Variants of a helical minibinder against the MIB/HERC2 domain of MIB2

The target was the MIB/HERC2 domain of the rat E3 ubiquitin-protein ligase MIB2.

Target sequence: MDLDPHAGVQVGMRVVRGMDWKWGQQDGGEGGVGTVVELGRHGSPSTPDRTVVVQWDQGTRTNYRAGYQGAHDLLLYDNA

Starting binder sequence: SGVFDRLAEYYRASGGSPRAMIAAAERELRALERAARKGFSSPAARQEFEDQRAIIEFHLLEHRRRLARQ

Modelled complex:
């Protein structure tokens, strides 16, 4: 089993809003694309395990759930 | 609801206002720290406190940056 606590999300991946998205227009609106710039970890001063930091093309930068408490705020943009 | 759900609701309700989000994050942090003074029932509860604190502080810092850029 892969011990990746971020459900396969890696730095540099392109993402869009996912099934649990509740952030309004933070991504610039439906179809807005961002880039994962940091993976969270336990004890991080930045963002915890199962969360990631996204830099949206529209300028907003914040953290999102990538499995935290069972929620997924993001979907991989080129998810094959 | 969890801390992400509350922060997302504040964002949606305020139209993403940096001032509103700073105020909300400060309120969430004070409430979290007040609850922590009662101690933790388990190592998992302590870890959840630390994770929630990191989440809230991330939003506080980012919205302060947004405000400073106005």
């Amino acid at each position: 089993m892969d011990l990746d606590p971020h459900a396969g999300v890696q730095v540099g991946m392109r993402v869009v809003r996912g099934m649990d998205w509740k952030w309004g227009q933070q991504d610039g609106g439906e179809g807005g694309v961002g880039t994962v710039v940091e993976l969270g970890r336990h004890g991080s001063p930045s963002t915890p395990d199962r969360t990631v930091v996204v830099q949206w093309d529209q300028g907003t930068r914040t953290n999102y759930r990538a499995g935290y408490q069972g929620a997924h705020d993001l979907l991989l943009y080129d998810n094959a | 609801s969890g801390v992400f759900d509350r922060l997302a609701e504040y964002y949606r309700a305020s139209g993403g206002s940096p001032r509103a989000m700073i105020a909300a994050a400060e309120r969430e942090l004070r409430a979290l720290e007040r609850a922590a003074r009662k101690g933790f029932s388990s190592p998992a509860a302590r870890q959840e406190f630390e994770d929630q604190r990191a989440i809230i502080e991330f939003h506080l810092l980012e919205h302060r940056r947004r405000l400073a850029r106005q």

All structures and binding outcomes described here were computed rather than measured.

1. The first trial combined Ala8→His + Gln52→Asp + Ile55→Thr. Ala8, on binder helix 1, had rested against the target's Lys22 and Trp23; on helix 3, Gln52 had grazed target Tyr68, and Ile55 had met Pro48 and Tyr68. With these mutations in place, the binder was predicted to bind far better and became the current lead. His8 lay against target Trp23, Thr62 and Tyr64 and hydrogen-bonded to Gln26 and Asn63, including the latter's backbone. Asp52 still grazed Tyr68, while Thr55 kept only Pro48. Nearby, target Trp23 exchanged binder Leu7 and Tyr11 for Phe4, and binder Asp5 lost its salt bridge to target Arg65. Histidine's ability to both pack and hydrogen-bond may explain the gain, although its share was not isolated.

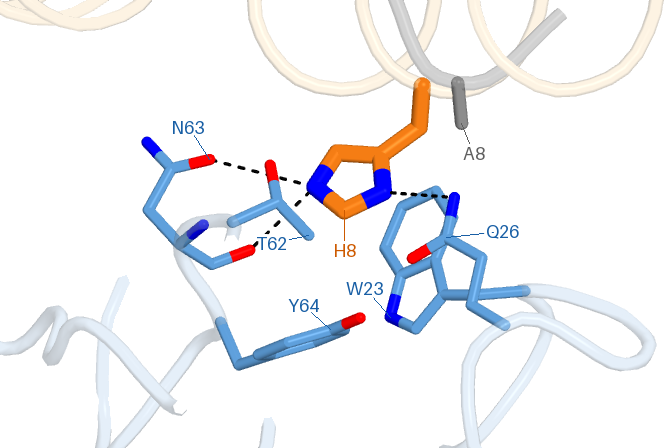
Ala8→His beside target Trp23, Gln26 and Asn63, with the old binder superposed on the new pose (old side chain gray, new one orange, target residues blue). Each close-up shows one of several predicted models, with close polar atoms joined by dashes; only those that persist from model to model count as bonds in the text.

2. Glu33→Arg + Glu57→Leu + His59→Gln followed. Glu33, on helix 2, had no lasting target contact; on helix 3, Glu57 had brushed target Pro45, and His59 had hydrogen-bonded to Asn63. When the set was modeled, the complex was greatly destabilized. Gln59 bonded to target Thr62 and Asn63, and the other two positions behaved as before, so the contacts did not explain the loss.

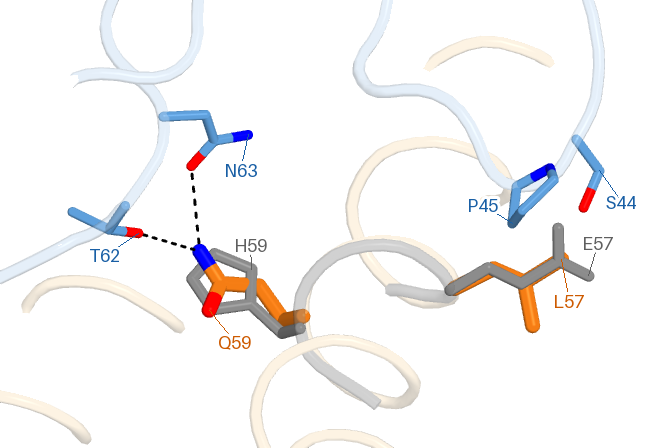
His59→Gln + Glu57→Leu with target Ser44, Pro45, Thr62 and Asn63.

3. Phe4→Tyr added a hydroxyl to a helix 1 ring nestled among target Trp23, Thr51, Asn63, Tyr64, Arg65 and Tyr68. The variant was predicted to bind far worse than the current lead and could not be placed reliably. The site probably lacked either room or a hydrogen-bond partner for the hydroxyl.

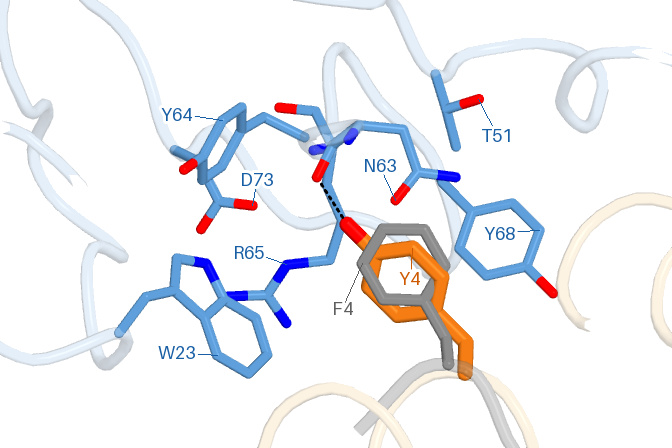
Phe4→Tyr among target Trp23, Thr51, Asn63, Tyr64, Arg65 and Tyr68.

4. Asp5→Tyr + His8→Phe + Phe58→Leu altered both contacting helices. Asp5 had formed a salt bridge with target Lys22, His8 had bonded to Gln26 and Asn63, and Phe58 had covered Thr47, Val53, Thr62 and Asn63. With these mutations, expected binding fell steeply, and the binding geometry became uncertain. Lost charge, lost hydrogen bonds and a smaller side chain at position 58 could each have contributed.

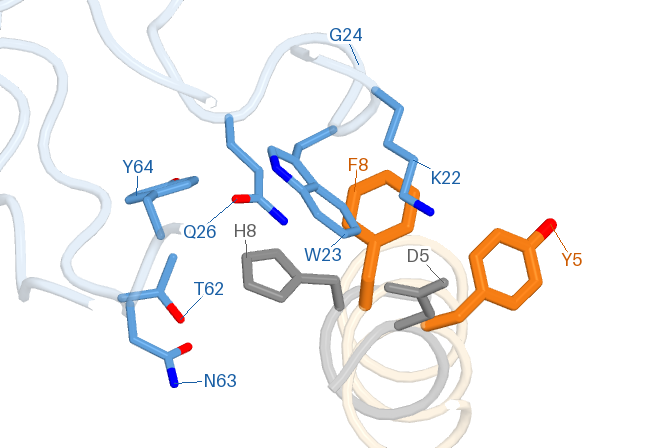
His8→Phe + Asp5→Tyr, overlaid on the lead's pose, near target Lys22, Trp23, Gln26 and Asn63.

5. In His8→Trp + Gln47→Asn + Ala54→Phe, the hydrogen-bonding histidine changed along with two helix 3 residues: Gln47, which had skimmed target His42, and Ala54, which had sat against Pro48. The modeled complex was much less stable and had no dependable arrangement. The large rings may have crowded sites that had held smaller residues.

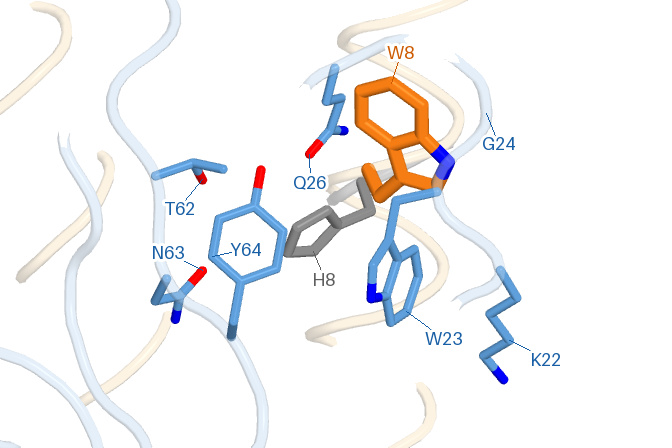
His8→Trp, overlaid on the lead's pose, near target Trp23, Gln26 and Asn63.

6. Phe4→Trp + Ala45→Glu + Gln47→Arg replaced the ring lodged by target Trp23 and Tyr68, an alanine without a steady partner, and the glutamine bordering target His42. This variant was expected to bind far worse, and its placement was unresolved. Together with the tyrosine result, this suggested that position 4 had little room for anything larger than phenylalanine.

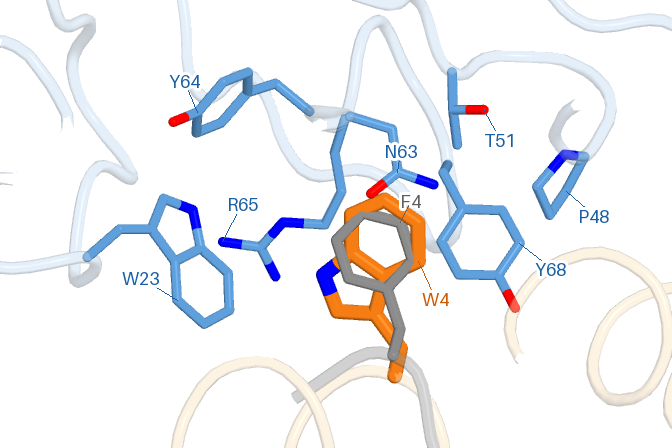
Phe4→Trp among target Trp23, Thr51, Tyr64 and Tyr68.

7. Val3→Ile + Ser14→Thr + Ala20→Glu changed two residues on helix 1 and one on helix 2, none in sustained contact with the target. With these in place, predicted binding was worse. The new residues also stayed clear of the target, so contacts offered no explanation.

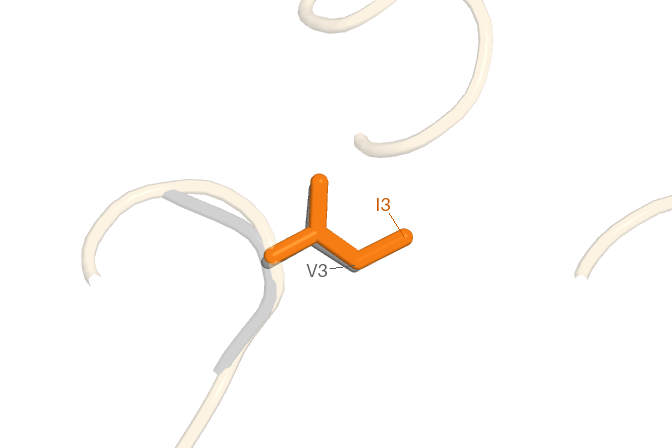
Val3→Ile, with no target residue near enough to be drawn.

8. Phe58→Ile + Glu62→Arg + Arg65→Val lay along helix 3. Phe58 had covered the patch around target Val53, Glu62 had formed a salt bridge with target Arg61, and the binder's Arg65 had stood near that same positive charge. When modeled, the complex was strongly destabilized, with no trustworthy binding mode. Charge reversal at position 62 plausibly turned attraction into repulsion, and isoleucine may have substituted poorly for a flat ring.

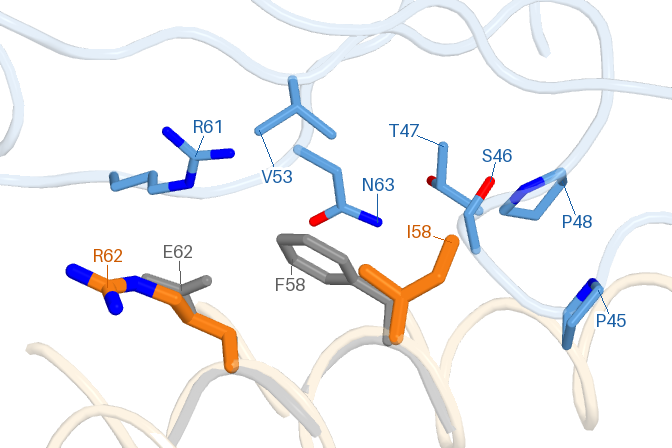
Phe58→Ile + Glu62→Arg, overlaid on the lead's pose, near target Thr47, Val53, Arg61 and Asn63.

9. His8→Asp + Ala54→Asp + Arg65→Gln changed the binder's neighbors of target Trp23, Pro48 and Arg61, respectively. The variant was predicted to bind much more weakly, and no clear pose emerged. Carboxylates are costly to strip of water, which may have made them unsuitable at the packed positions 8 and 54.

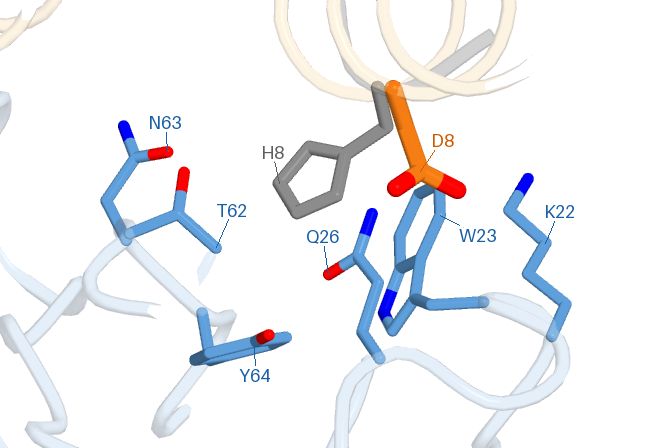
His8→Asp, overlaid on the lead's pose, near target Trp23, Gln26 and Asn63.

10. His8→Ala + Gln47→Arg + Glu62→Tyr restored the original alanine beside target Trp23 and replaced the residues facing target His42 and Arg61. With this combination, computed binding was far poorer and the binder's position doubtful. Removing both the histidine's hydrogen bonds and the glutamate's salt bridge was a likely cause.

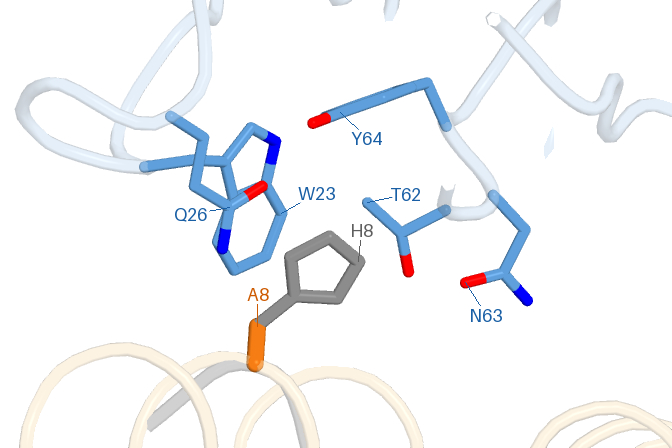
His8→Ala, overlaid on the lead's pose, near target Trp23, Gln26 and Tyr64.

11. His8→Pro + Leu61→Ser + Arg65→Lys exchanged the partner of target Gln26 and Asn63, a helix 3 leucine then without stable contact, and the arginine near target Arg61. The modeled complex was severely destabilized and poorly defined. Proline lacks a backbone amide hydrogen and may have distorted helix 1, besides forfeiting the histidine's bonds.

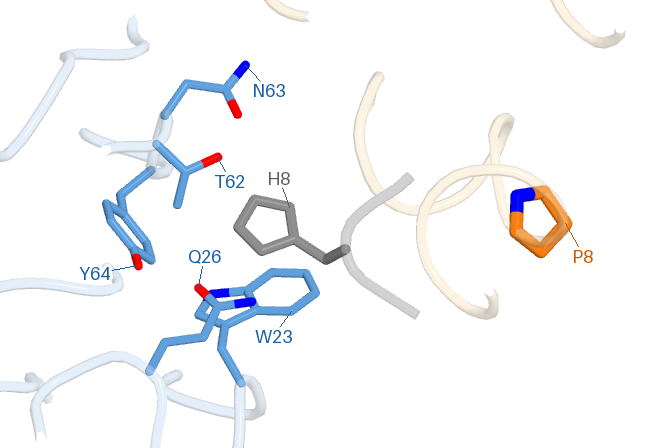
His8→Pro, overlaid on the lead's pose, near target Trp23, Gln26 and Asn63.

12. Asp5→Trp + His8→Phe + Glu57→Tyr replaced residues that had paired with target Lys22, bonded to Gln26 and Asn63, and brushed Pro45, respectively. The variant was expected to bind far worse and found no convincing fit. Phenylalanine kept a ring at position 8 but lacked histidine's nitrogens, which may have compounded the loss of the salt bridge.

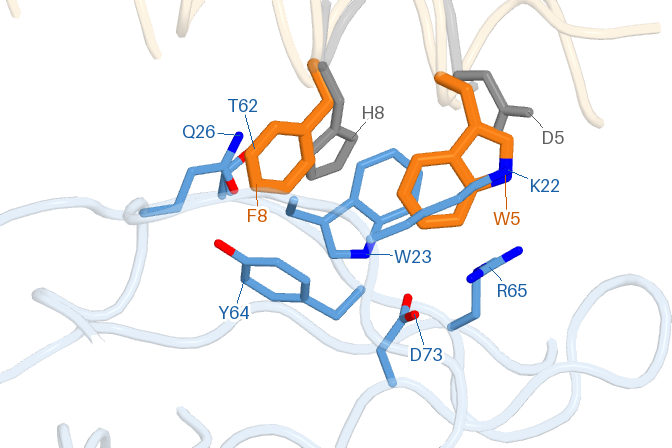
His8→Phe + Asp5→Trp, overlaid on the lead's pose, near target Lys22, Trp23 and Gln26.

13. Arg12→Gln changed a helix 1 residue that had made no persistent target contact. With glutamine in place, the binder was predicted to bind better and became the current lead. Gln12 rested on target Trp23 and hydrogen-bonded to Gln26. The shorter, neutral amide apparently suited this spot, engaging residues that binder His8 already held from a helical turn away.

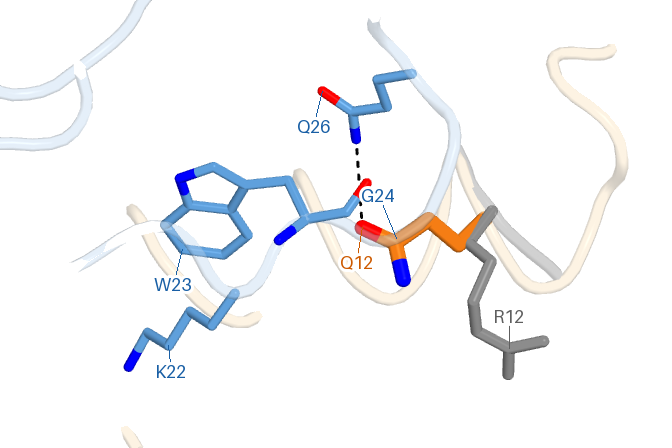
Arg12→Gln with target Lys22, Trp23, Gly24 and Gln26.

14. Next came Asp5→Val + Tyr11→Gln + Thr55→Tyr. Asp5 had paired with target Lys22 and touched Trp23, Tyr11 had lain against Gln26 and Thr60, and Thr55 had met Pro48. When these were modeled, the complex lost much of its stability, and its geometry was unreliable. Lost charge and packing on helix 1, or excess bulk at position 55, might have been responsible.

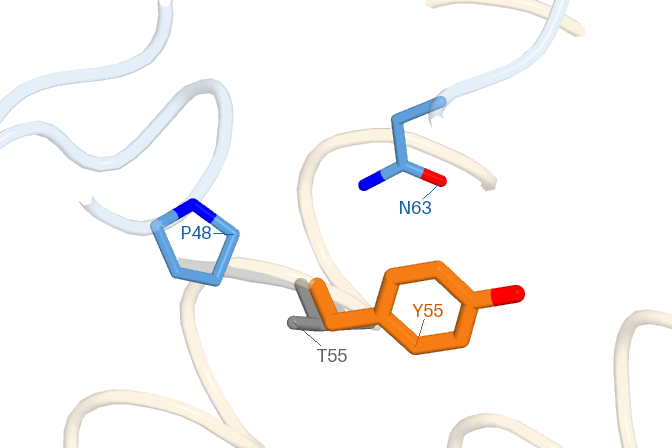
Thr55→Tyr with target Pro48 and Asn63.

15. Asp51→Val + Ala54→Gln + Leu61→Tyr ran along helix 3. Asp51 had contacted target Pro48 and Tyr68, Ala54 had touched Pro48, and Leu61 had by now settled against Pro45. The variant was predicted to bind better and became the current lead. Gln54 hydrogen-bonded to the backbone of target Arg41, Gly43, Ser46 and Thr47, while Val51 and Tyr61 kept their predecessors' partners. Binder Glu57 and Phe58 gained contact with the same loop, though His8 and Phe58 left target Thr62. An amide can both donate and accept hydrogen bonds, which plausibly suited the loop's exposed backbone, but valine and tyrosine may also have improved packing.

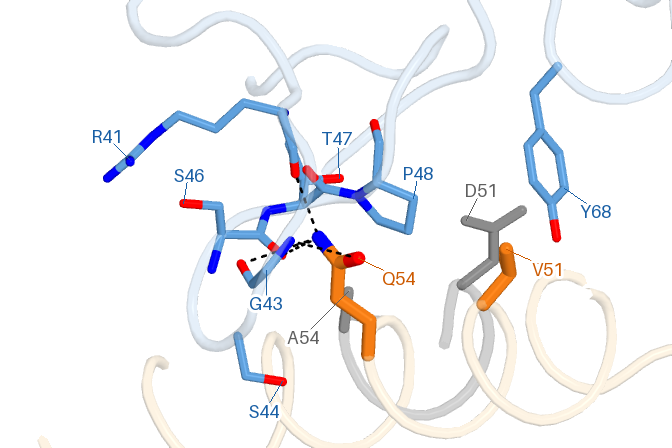
Ala54→Gln + Asp51→Val with target Arg41, Gly43, Ser46, Thr47, Pro48 and Tyr68.

16. Asp5→Tyr + Val51→Met + Phe58→Gln altered the partner of target Lys22, the valine against Pro48 and Tyr68, and the ring over Ser46, Thr47, Val53 and Asn63. With these mutations, predicted binding dropped sharply, leaving no credible pose. A polar amide was probably a poor match for target Val53, though the missing salt bridge could have mattered as much.

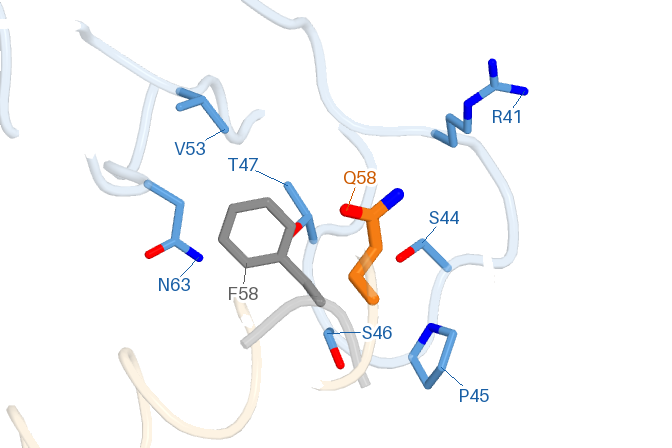
Phe58→Gln with target Ser46, Thr47, Val53 and Asn63.

17. Gln54→Ala + Thr55→Ile + Glu57→Leu changed the middle of helix 3. Gln54 had gripped the target loop's backbone, Thr55 had lightly touched Pro48 and Tyr68, and Glu57 had hydrogen-bonded to Ser44. The modeled complex was greatly destabilized. Ala54 only skimmed the loop, while Ile55 and Leu57 leaned on target Pro48 and Pro45, respectively. This nonpolar packing seemingly could not replace the lost hydrogen bonds.

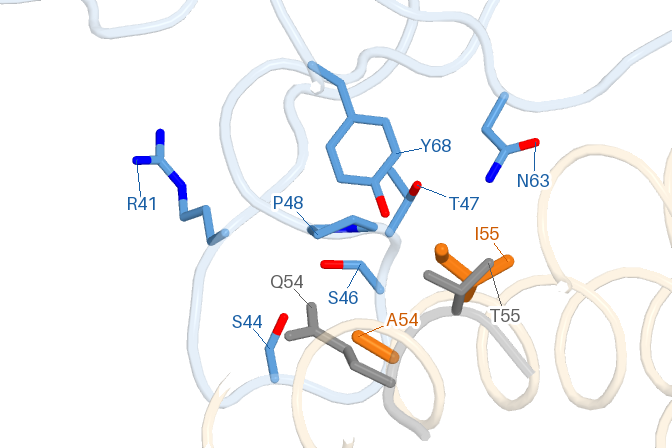
Gln54→Ala + Thr55→Ile with target Arg41, Ser44, Ser46, Thr47 and Pro48.

18. Asp5→Trp, now on its own, replaced the salt-bridge partner of target Lys22. The variant was predicted to bind far worse and could not be positioned with confidence. Tyrosine and valine here had also appeared only in poorer variants, suggesting that the negative charge mattered, although tryptophan's bulk may have added to the cost.

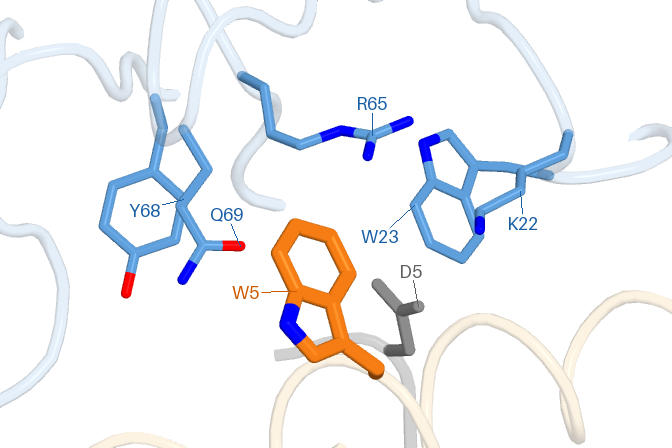
Asp5→Trp with target Lys22, Trp23, Arg65 and Tyr68.

19. Tyr61→Lys exchanged the helix 3 ring that had rested on target Pro45. With lysine in place, expected binding was far weaker and the pose indeterminate. Both leucine and tyrosine had been able to lie against this proline, so it probably favored a broad nonpolar surface over a flexible, charged chain.

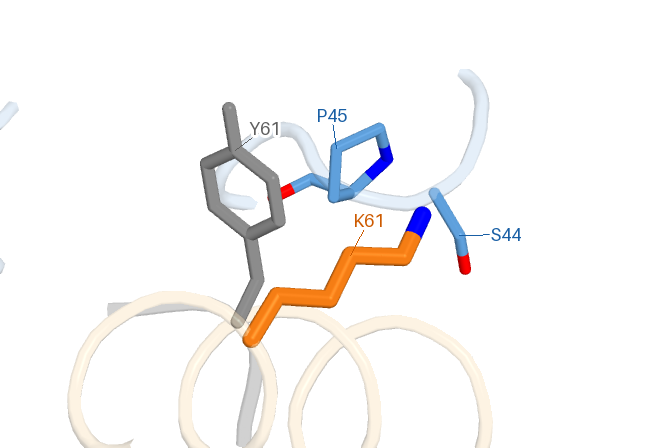
Tyr61→Lys, overlaid on the lead's pose, near target Ser44 and Pro45.

The best design overall was the lead from trial 15, predicted to bind far better than the start and with a confidently modeled interface. It carried Ala8→His + Arg12→Gln + Asp51→Val + Gln52→Asp + Ala54→Gln + Ile55→Thr + Leu61→Tyr.

Final binder sequence: SGVFDRLHEYYQASGGSPRAMIAAAERELRALERAARKGFSSPAARQEFEVDRQTIEFHLYEHRRRLARQ

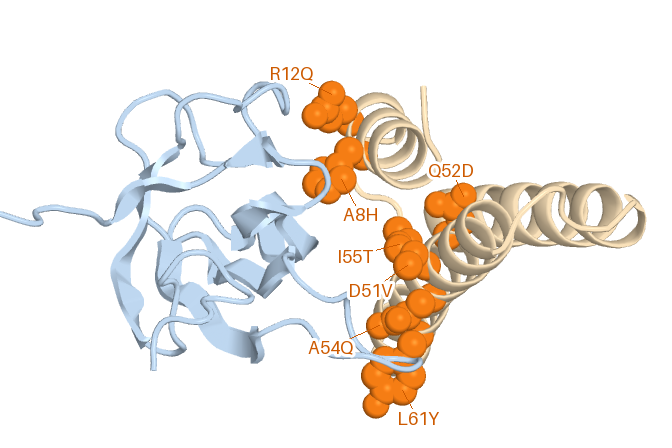
The whole final complex, with the target pale blue, the binder pale orange and side chains that differ from the start as orange spheres.

On binder helix 1, the predictions favored phenylalanine at position 4, amid target Trp23, Tyr64 and Tyr68, and an acid at 5, facing Lys22. They also favored side chains that both pack and hydrogen-bond around target Trp23 and Gln26: histidine at 8, which also reached Asn63, and glutamine at 12. Binder Tyr11 lay alongside.

On helix 3, they favored valine at 51 against target Pro48 and Tyr68, glutamine at 54 and glutamate at 57 bonding to the target's Arg41–Pro48 loop, phenylalanine at 58 over Val53, histidine at 59 beside Asn63, tyrosine at 61 on Pro45, and an acid at 62 opposite target Arg61. Only positions 4, 5, 12 and 61 were tested singly, so the other preferences were less certain. The predictions argued against enlarging the ring at 4, removing the acids at 5 and 62, placing lysine at 61, replacing the binder's His8 or Phe58, and trading hydrogen bonds to the loop for nonpolar packing.